Reshaping an antibody Fv against a FeoA-like protein

An arginine on a surface loop, able to offer both a charged tip and a long aliphatic stem, is the landmark of this site. It belongs to a ferrous iron transporter FeoA-like domain-containing protein from Bacillota, here the target of an antibody Fv. However believable they look, the structures and binding effects below are computed, not measured.

Target sequence: MKTLEQLNIGDKMIVKNLSKESTVRRRLLDMGITPGVSLEVTGKAPFGDPIEILVRGYKLSLRKNEAESVMGE

Starting Fv: VH: QVQLQQPGAEVVKPGASVRLSCKASGYTFTNYDMNWVKQRPGQGLEWIGNILILYDYINHNEKFKSKATLTADTSSSTAYMQLSSLTSDDSAVYYCARSQQDPGGLDYWGQGTTLTVSS VL: DVQMTQSPASLSVSVGETVTITCRASENVGKTLAWYQQKQGKSPQLLVYAISNLFAGVPSRFSGSGSGTQYSLKINSLQSEDFGSYYCQHSRFNRITFGSGTKLEIK

The two are predicted to dock like this:
């Protein structure tokens, strides 16, 4: 089980769980990052913030703390 | 083997509330989102909202935010939609439908409940 | 708010013809685009998900395509069981919008 933040550009993940911190979880759910969805890292800024992903066929930009809250395989 | 069971018909008076049920079987209920869809006679499909049961997280079509309340009972594997302040505009067939896991689509549908709002 | 415009609203065609139904979105909906068939008096059924993937049991005469804001459902060599209504749908941000529908009738 890894976090999205630990992935490199080109890596993929199937989401298994989200952080229990309610504000971060709500933001992730509002963006369509839900258990069972697949995602791919398409970009990372020099210090790992922000992180760009492809999910459900659209691109999103995540803060590092948001990416740390997405867990999967 | 996945099944979503809905009552066939409900008749209610204007101004009342009704709670429509959707009983799921043949899969792990909490692993999938449940959606509700309205179809008036001779009309197209209109999404009401969904519930992501695992996190008790609800999305509404803004049009239905004050009309529909979505809940789920995990012990009975049943999703519910309560419709309030019923008018004749609420007379329709209401479907429940399960979201396919990624990539998405509504892969299994109930047979629909025909709601008639009649004095 | 991503709006969906589906065309045509209706078609009269004969068995054996090829039909194309179009769905336009006001924004890029990505791989959230799906297609449904609804026969008279029945529940809708999933045909195509993620633009071009056929759902299990759907005949290969159905195909989906598209990108960006324009998507199509194609039915090759139409058969009598294909008459009914067709809907596109997007689920961007896990929120759903259906197209207005296309009624496919026997000529």
């Amino acid at each position: 089980m890894k976090t999205l933040e630990q992935l490199n550009i080109g890596d993929k993940m199937i989401v298994k769980n989200l952080s229990k911190e309610s504000t971060v979880r709500r933001r992730l759910l509002d963006m369509g990052i839900t258990p069972g969805v697949s995602l791919e890292v398409t970009g990372k800024a020099p210090f790992g913030d922000p992180i760009e992903i492809l999910v459900r066929g659209y691109k999103l930009s995540l803060r590092k703390n948001e990416a740390e809250s997405v867990m999967g395989e | 083997q996945v099944q979503l069971q809905q009552p066939g018909a409900e008749v209610v008076k204007p101004g009342a509330s009704v709670r429509l049920s959707c009983k799921a079987s043949g899969y792990t209920f909490t692993n999938y989102d449940m959606n509700w869809v309205k179809q008036r006679p001779g009309q197209g499909l209109e999404w009401i909202g969904n519930i992501l049961i695992l996190y008790d997280y609800i999305n509404h079509n803004e049009k239905f935010k004050s009309k529909a309340t979505l809940t789920a009972d995990t012990s009975s594997s049943t999703a519910y939609m309560q419709l309030s302040s019923l008018t004749s505009d609420d007379s329709a067939v209401y479907y429940c439908a399960r979201s396919q896991q990624d990539p998405g689509g509504l892969d299994y549908w109930g047979q629909g409940t025909t709601l008639t709002v009649s004095s | 708010d991503v709006q969906m415009t589906q065309s045509p609203a209706s078609l009269s065609v004969s068995v054996g013809e090829t039909v194309t139904i179009t769905c336009r979105a006001s924004e890029n909906v990505g791989k959230t685009l799906a297609w449904y068939q609804q026969k008279q008096g029945k529940s809708p059924q999933l045909l195509v998900y993620a633009i071009s993937n056929l759902f299990a049991g759907v005949p290969s005469r159905f195909s989906g395509s598209g990108s960006g804001t324009q998507y199509s459902l194609k039915i090759n060599s139409l058969q009598s069981e294909d008459f009914g209504s067709y809907y596109c749908q997007h689920s961007r941000f896990n929120r759903i919008t259906f197209g207005s529908g296309t009624k496919l009738e026997i000529k």

Binder residues carry HC for the heavy chain or LC for the light chain, and residues with neither label belong to the target. Numbering is sequential along each chain. At the start, CDR-L1 meets the landmark Arg56, CDR-L3 rests on Met31 and Tyr58, CDR-H3 reaches Val37 and Ser38, and CDR-H2 lies against the helix bearing Leu29. Each mutant is made from, and compared with, the best design so far, called the reference.

The first mutant combines HC p.Tyr57Asn and LC p.Asn94Tyr. HC Tyr57, in CDR-H2, lies against target Arg26 and Leu29 and hydrogen-bonds to Asp30, while LC Asn94 only grazes Thr34 and Arg56. Predicted affinity is lower. No reliable pose emerges, and the effects of the two edits cannot be separated.

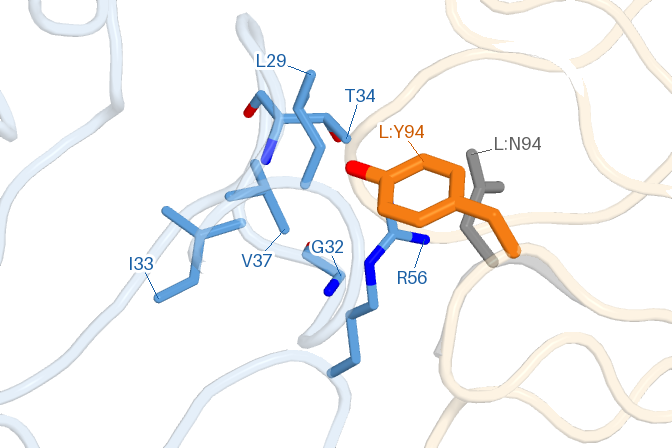
LC p.Asn94Tyr is overlaid on the earlier pose, with the old side chain gray, the new one orange, and target residues including Thr34 and Arg56 blue. Throughout, dashed lines are the polar contacts of just the one model drawn; a bond that most other predictions lack is treated as absent in the text.

HC p.Tyr57Phe removes just the hydroxyl from the tyrosine that meets Arg26, Leu29 and Asp30. The modelled interface deteriorates. The new ring's placement is uncertain, but phenylalanine cannot donate a side-chain hydrogen bond to Asp30, which probably explains the cost.

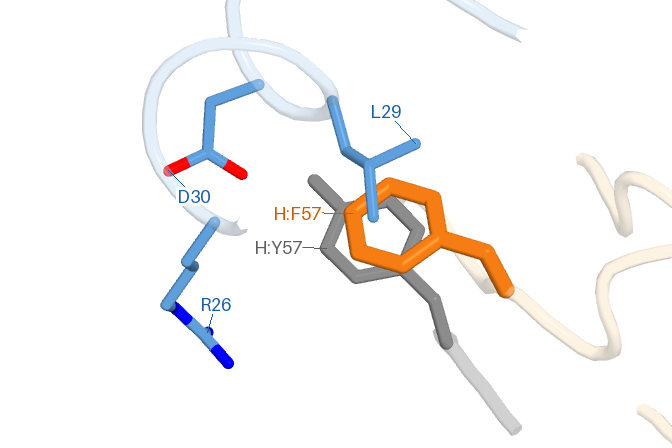
HC p.Tyr57Phe is shown with target Arg26, Leu29 and Asp30.

HC p.Tyr57Arg puts a positive charge where the same tyrosine bonds to the acidic Asp30. Predicted affinity is much lower, and the model settles on no dependable pose. Arginine could in principle pair with Asp30, but it gives up the ring against Leu29 and may be repelled by Arg26.

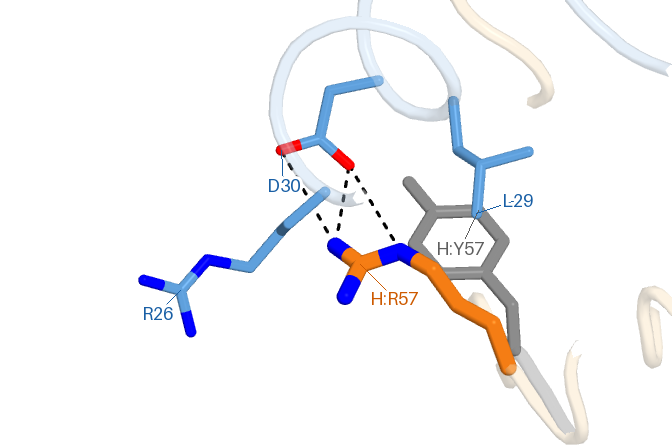
HC p.Tyr57Arg is shown beside target Arg26, Leu29 and Asp30.

In CDR-L3, LC p.Phe93Arg replaces a residue that rests on target Met31 and Tyr58 and bonds to Tyr58 through its backbone. The result is lower predicted affinity. The new contacts are unresolved, though the broad, polar guanidinium group may fit this largely nonpolar patch poorly.

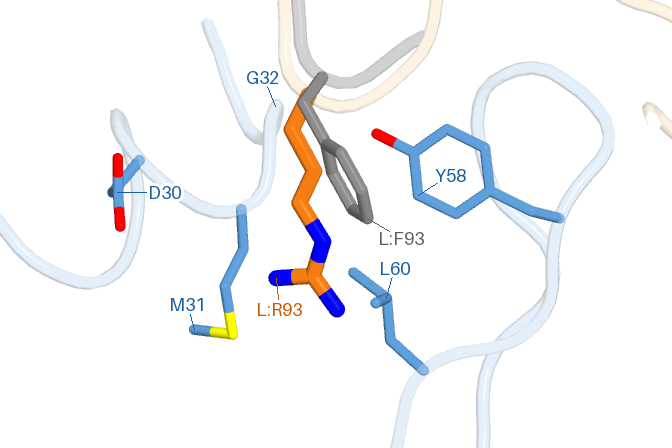
LC p.Phe93Arg is shown with target Met31, Tyr58 and Leu60.

HC p.Tyr57Phe returns with HC p.Asp102Leu. The tyrosine bonds to Asp30, while the CDR-H3 aspartate touches Val37 and Ser38 and bonds to the Ser38 backbone. The modelled interface deteriorates, with no trustworthy pose. Since the phenylalanine is unfavorable alone, the leucine's share is unknown.

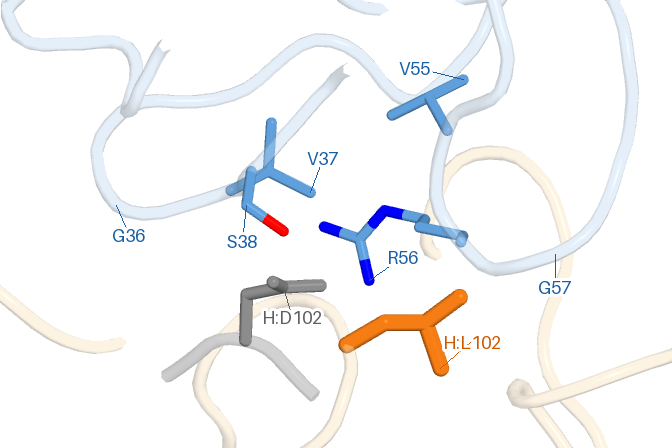
HC p.Asp102Leu is overlaid on the earlier pose near target Val37, Ser38 and Arg56.

HC p.Leu106Ala shortens a CDR-H3 residue that has no lasting contact with the target. Predicted affinity is higher, and this mutant becomes the reference. The alanine makes no lasting contact either, but HC Gln101 now meets Thr34 and bonds through its backbone to Arg56, and HC Asp102 settles against Arg56. Meanwhile HC Leu52 leaves Thr34, and HC Tyr55 loses its hydrogen bonds to Asn17 and Leu18. The gain is probably indirect, with the smaller side chain letting the loop sit differently.

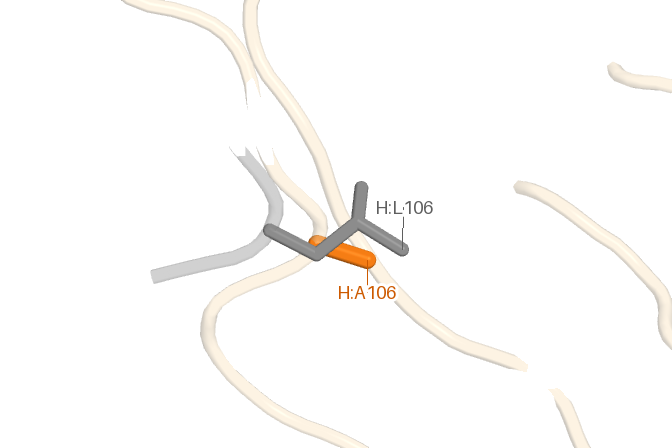
HC p.Leu106Ala is shown with no target residue near enough to draw.

The next mutant pairs HC p.Asp33Phe with HC p.Asp102Ala. HC Asp33, in CDR-H1, has no stable target partner, whereas HC Asp102 contacts Val37, Arg56 and the Ser38 backbone. Predicted affinity is essentially unchanged, so the reference stays. The phenylalanine brushes Thr34, and the alanine only skims Gly36 and Arg56. New hydrogen bonds from CDR-H2 to the target helix may offset the loss of the aspartate's contacts and of some LC contacts with Tyr58.

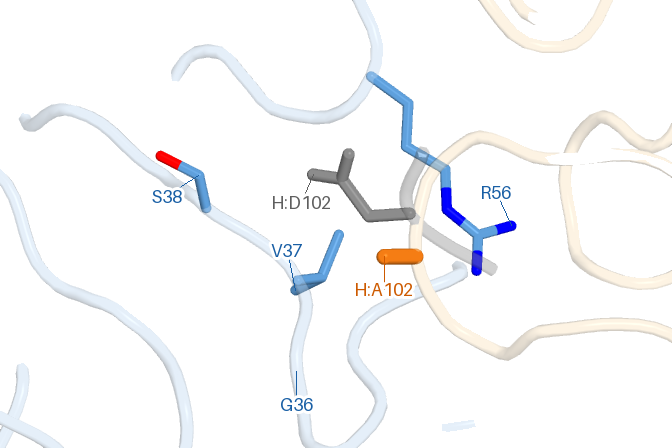
HC p.Asp102Ala is shown with target Gly36, Val37, Ser38 and Arg56.

HC p.Tyr55Glu changes a CDR-H2 ring that lies across target Arg25, Leu29 and Pro35. The modelled interface deteriorates sharply. No reliable pose remains, but a carboxylate is probably a poor cover for leucine and proline, even with Arg25 nearby.

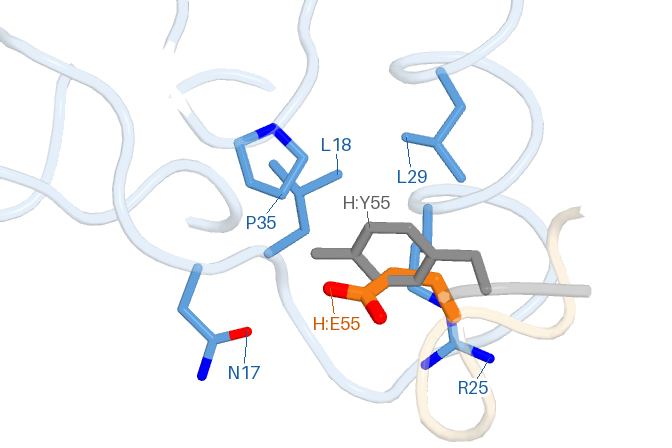
HC p.Tyr55Glu is shown with target Arg25, Leu29 and Pro35.

LC p.Gly30Tyr adds a large side chain in CDR-L1, where glycine lightly touches Arg56 and Gly57. Predicted affinity comes out lower. The tyrosine reaches Tyr58 and Lys59, but the pose shifts: HC Tyr55 leaves Arg25 and Leu29 and bonds to the backbone of Pro35 and Gly36, while HC Gln101 leaves Thr34. The local gain seems to be outweighed by packing lost elsewhere.

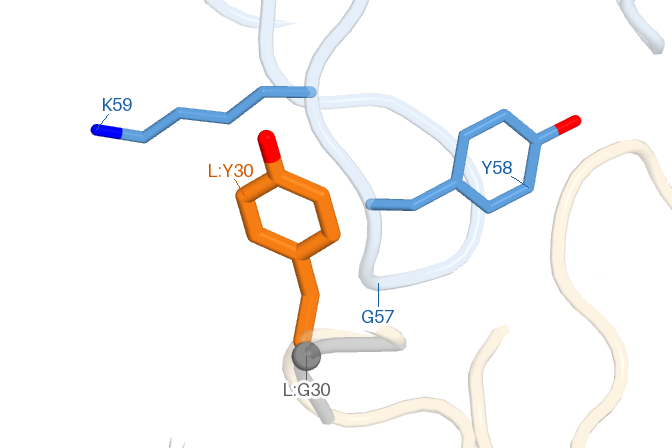
LC p.Gly30Tyr is shown near target Gly57, Tyr58 and Lys59, with the old binder overlaid on the new pose.

HC p.Asp102Gln comes with LC p.Ser91Asp. The old aspartate contacts Val37, Ser38 and Arg56, and the CDR-L3 serine just reaches Arg56. Together the edits give lower predicted affinity. LC Asp91 forms a salt bridge with Arg56, yet HC Gln102 keeps only Val37, and CDR-L1 loses contacts with Arg56 and Gly57. The new bridge apparently does not repay the losses around it.

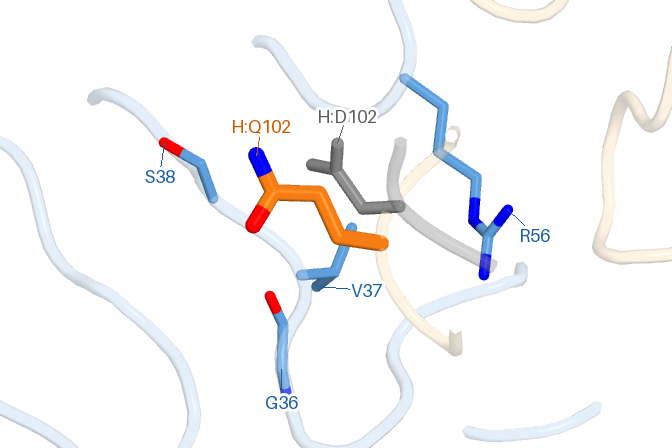
HC p.Asp102Gln is shown with target Val37, Ser38 and Arg56.

HC p.Tyr55Ser keeps a hydroxyl but removes the ring covering Arg25, Leu29 and Pro35. Here the modelled interface deteriorates. Serine merely grazes Thr34 and Pro35, and although HC Asp33 gains a salt bridge to Arg56, HC Asp102 lets go of Val37 and Ser38. Serine is likely too short to span the patch.

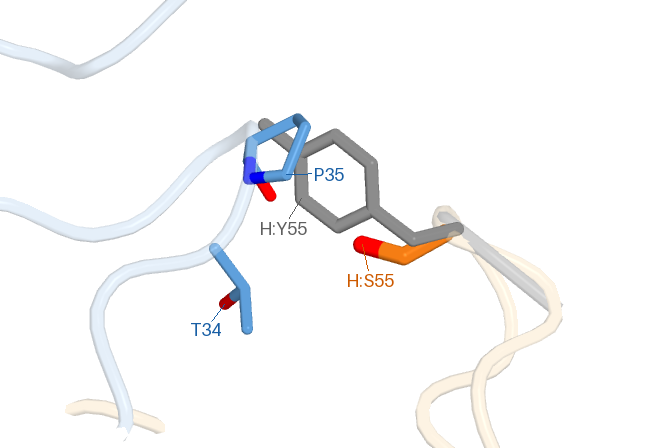
HC p.Tyr55Ser is shown near target Thr34 and Pro35, with the old binder overlaid on the new pose.

HC p.Leu54His and HC p.Tyr57Glu both alter CDR-H2. In the reference the leucine has no persistent target contact, and the tyrosine meets Leu29 and bonds to Asp30. Predicted affinity is far lower, and the pose is uncertain. Repulsion between glutamate and Asp30 is a plausible cause, though the histidine may contribute.

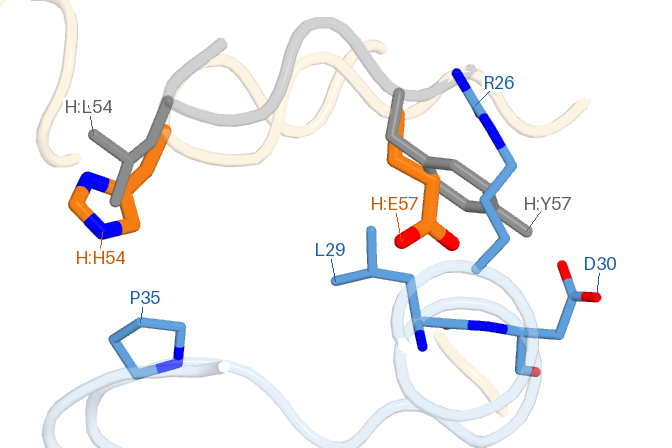
HC p.Leu54His and HC p.Tyr57Glu are overlaid on the earlier pose near target Arg26, Leu29, Asp30 and Pro35.

HC p.Leu54Pro changes that same leucine, alongside LC p.Thr32Val at a threonine lying against Arg56 and Tyr58. The modelled interface deteriorates greatly, leaving no dependable contacts to explain why. Proline may distort CDR-H2, or the threonine hydroxyl may be missed.

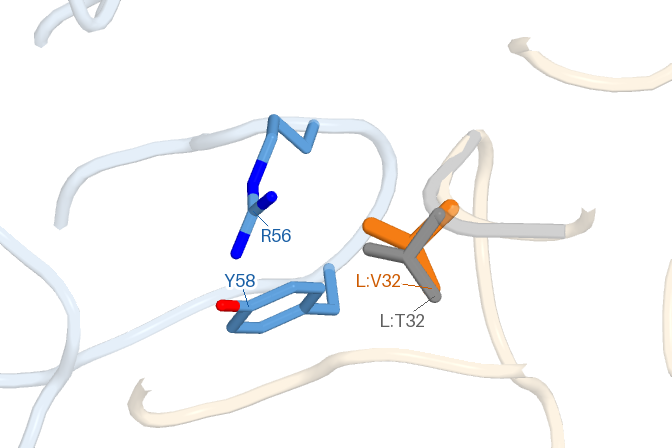
LC p.Thr32Val is overlaid on the earlier pose beside target Arg56 and Tyr58.

Another mutant joins HC p.Gln101Glu to LC p.Phe93Ile. The glutamine touches Thr34 and bonds through its backbone to Arg56, while the phenylalanine covers Met31, Tyr58 and Leu60. Much lower predicted affinity follows. Without a credible pose, either the added charge or isoleucine's branched shape could be responsible.

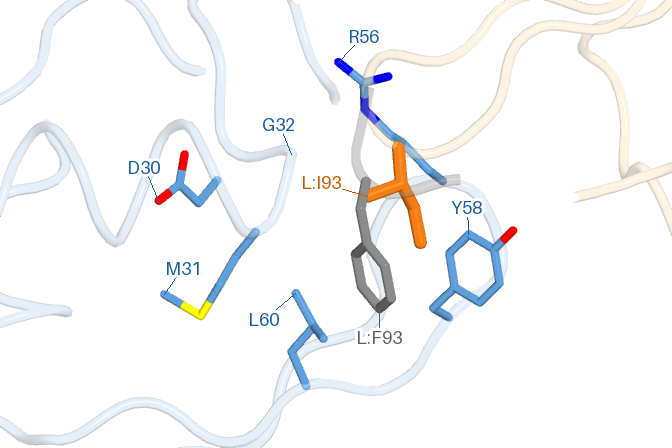
LC p.Phe93Ile is shown with target Met31, Tyr58 and Leu60.

HC p.Tyr55Arg places a positive side chain where tyrosine covers Arg25, Leu29 and Pro35. Predicted affinity is far lower. The contacts cannot be assigned, but repulsion from Arg25 may compound the loss of the ring. With glutamate and serine also unfavorable, this patch appears to prefer aromatic bulk.

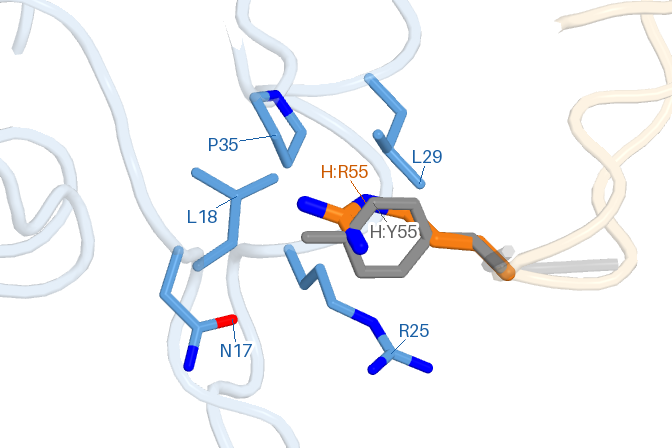
HC p.Tyr55Arg is overlaid on the earlier pose near target Arg25, Leu29 and Pro35.

HC p.Asp33Phe now comes with LC p.Phe93Lys. The old aspartate has no stable target partner, and the old phenylalanine covers Met31, Tyr58 and Leu60. The modelled interface improves greatly, and both edits join HC p.Leu106Ala in the new reference. HC Phe33 rests on Thr34, while LC Lys93 keeps Met31, Tyr58 and the backbone hydrogen bond, presumably using its slender hydrocarbon stem for packing. HC Tyr55 regains its bonds to Asn17 and the Leu18 backbone, and HC Tyr57 adds one to the Leu29 backbone. Better seating of CDR-H2 may underlie the gain, but neither edit is tested alone, so the credit belongs to the pair.

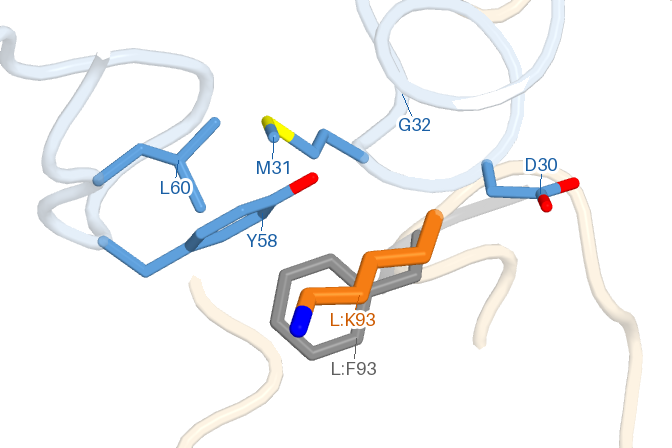
LC p.Phe93Lys is shown with target Met31, Tyr58 and Leu60.

HC p.Tyr57Arg is tried on this reference, where the tyrosine lies along Arg26, Leu29 and Asp30 and bonds to both the Asp30 side chain and the helix backbone. Predicted affinity is again much lower, with no reliable pose. The same result in two backgrounds suggests that arginine cannot replace the combination of ring and hydroxyl.

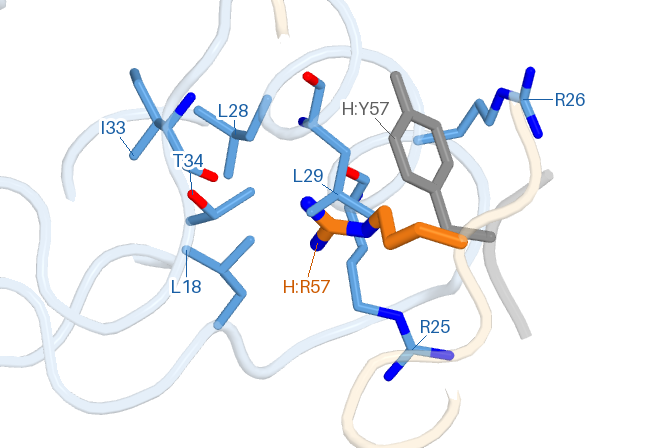
HC p.Tyr57Arg is overlaid on the earlier pose near target Arg25, Arg26 and Leu29.

HC p.Phe33Leu exchanges the ring on Thr34 for a smaller nonpolar side chain. Predicted affinity holds about level, and the reference is retained. Leucine makes no lasting target contact, HC Gln101 leaves Val37, and LC Lys31 loses a backbone bond to Arg56. The ring's contact with Thr34 therefore seems dispensable.

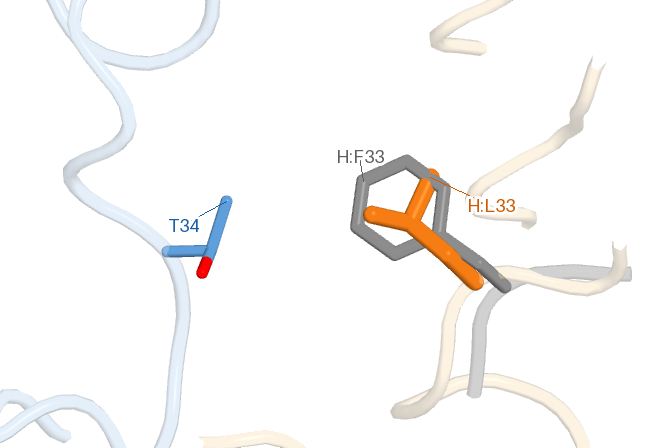
HC p.Phe33Leu is shown with target Thr34.

The best design overall carries HC p.Asp33Phe, HC p.Leu106Ala and LC p.Phe93Lys. Its predicted affinity is far higher than that of the starting Fv, and its interface is modelled with confidence.

Final Fv: VH: QVQLQQPGAEVVKPGASVRLSCKASGYTFTNYFMNWVKQRPGQGLEWIGNILILYDYINHNEKFKSKATLTADTSSSTAYMQLSSLTSDDSAVYYCARSQQDPGGADYWGQGTTLTVSS VL: DVQMTQSPASLSVSVGETVTITCRASENVGKTLAWYQQKQGKSPQLLVYAISNLFAGVPSRFSGSGSGTQYSLKINSLQSEDFGSYYCQHSRKNRITFGSGTKLEIK

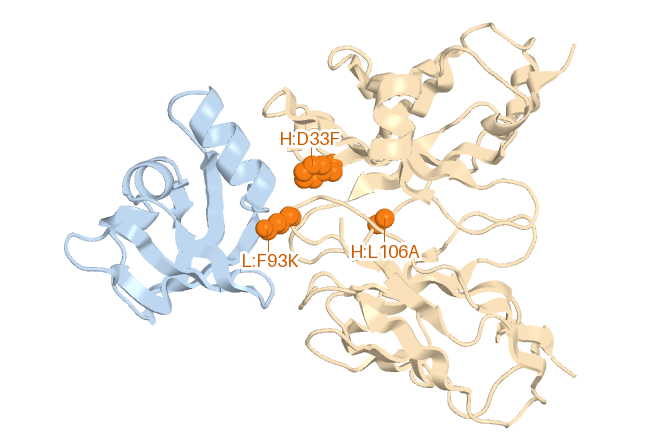
The whole final complex shows the target in pale blue, the binder in pale orange, and the side chains changed from the start as orange spheres.

Against this target, the predictions favor two tyrosines in CDR-H2. HC Tyr55 covers Leu18, Arg25, Leu29 and Pro35, and HC Tyr57 offers a ring to the helix and a hydroxyl to Asp30. Every mutant that replaces either has lower predicted affinity, most of all when the replacement is charged. Around Arg56, they favor keeping the network of HC Gln101, HC Asp102, HC Pro103, LC Lys31 and LC Thr32, which combines backbone hydrogen bonds, packing and a salt bridge from the aspartate.

The predictions also favor a small residue at HC 106, and lysine at LC 93 against Met31 and Tyr58 together with a nonpolar residue, phenylalanine or leucine, at HC 33. They argue against treating arginine as a stand-in for that lysine, putting a bulky ring at LC 30, or gaining a new contact at the expense of the packing and hydrogen bonds already in place.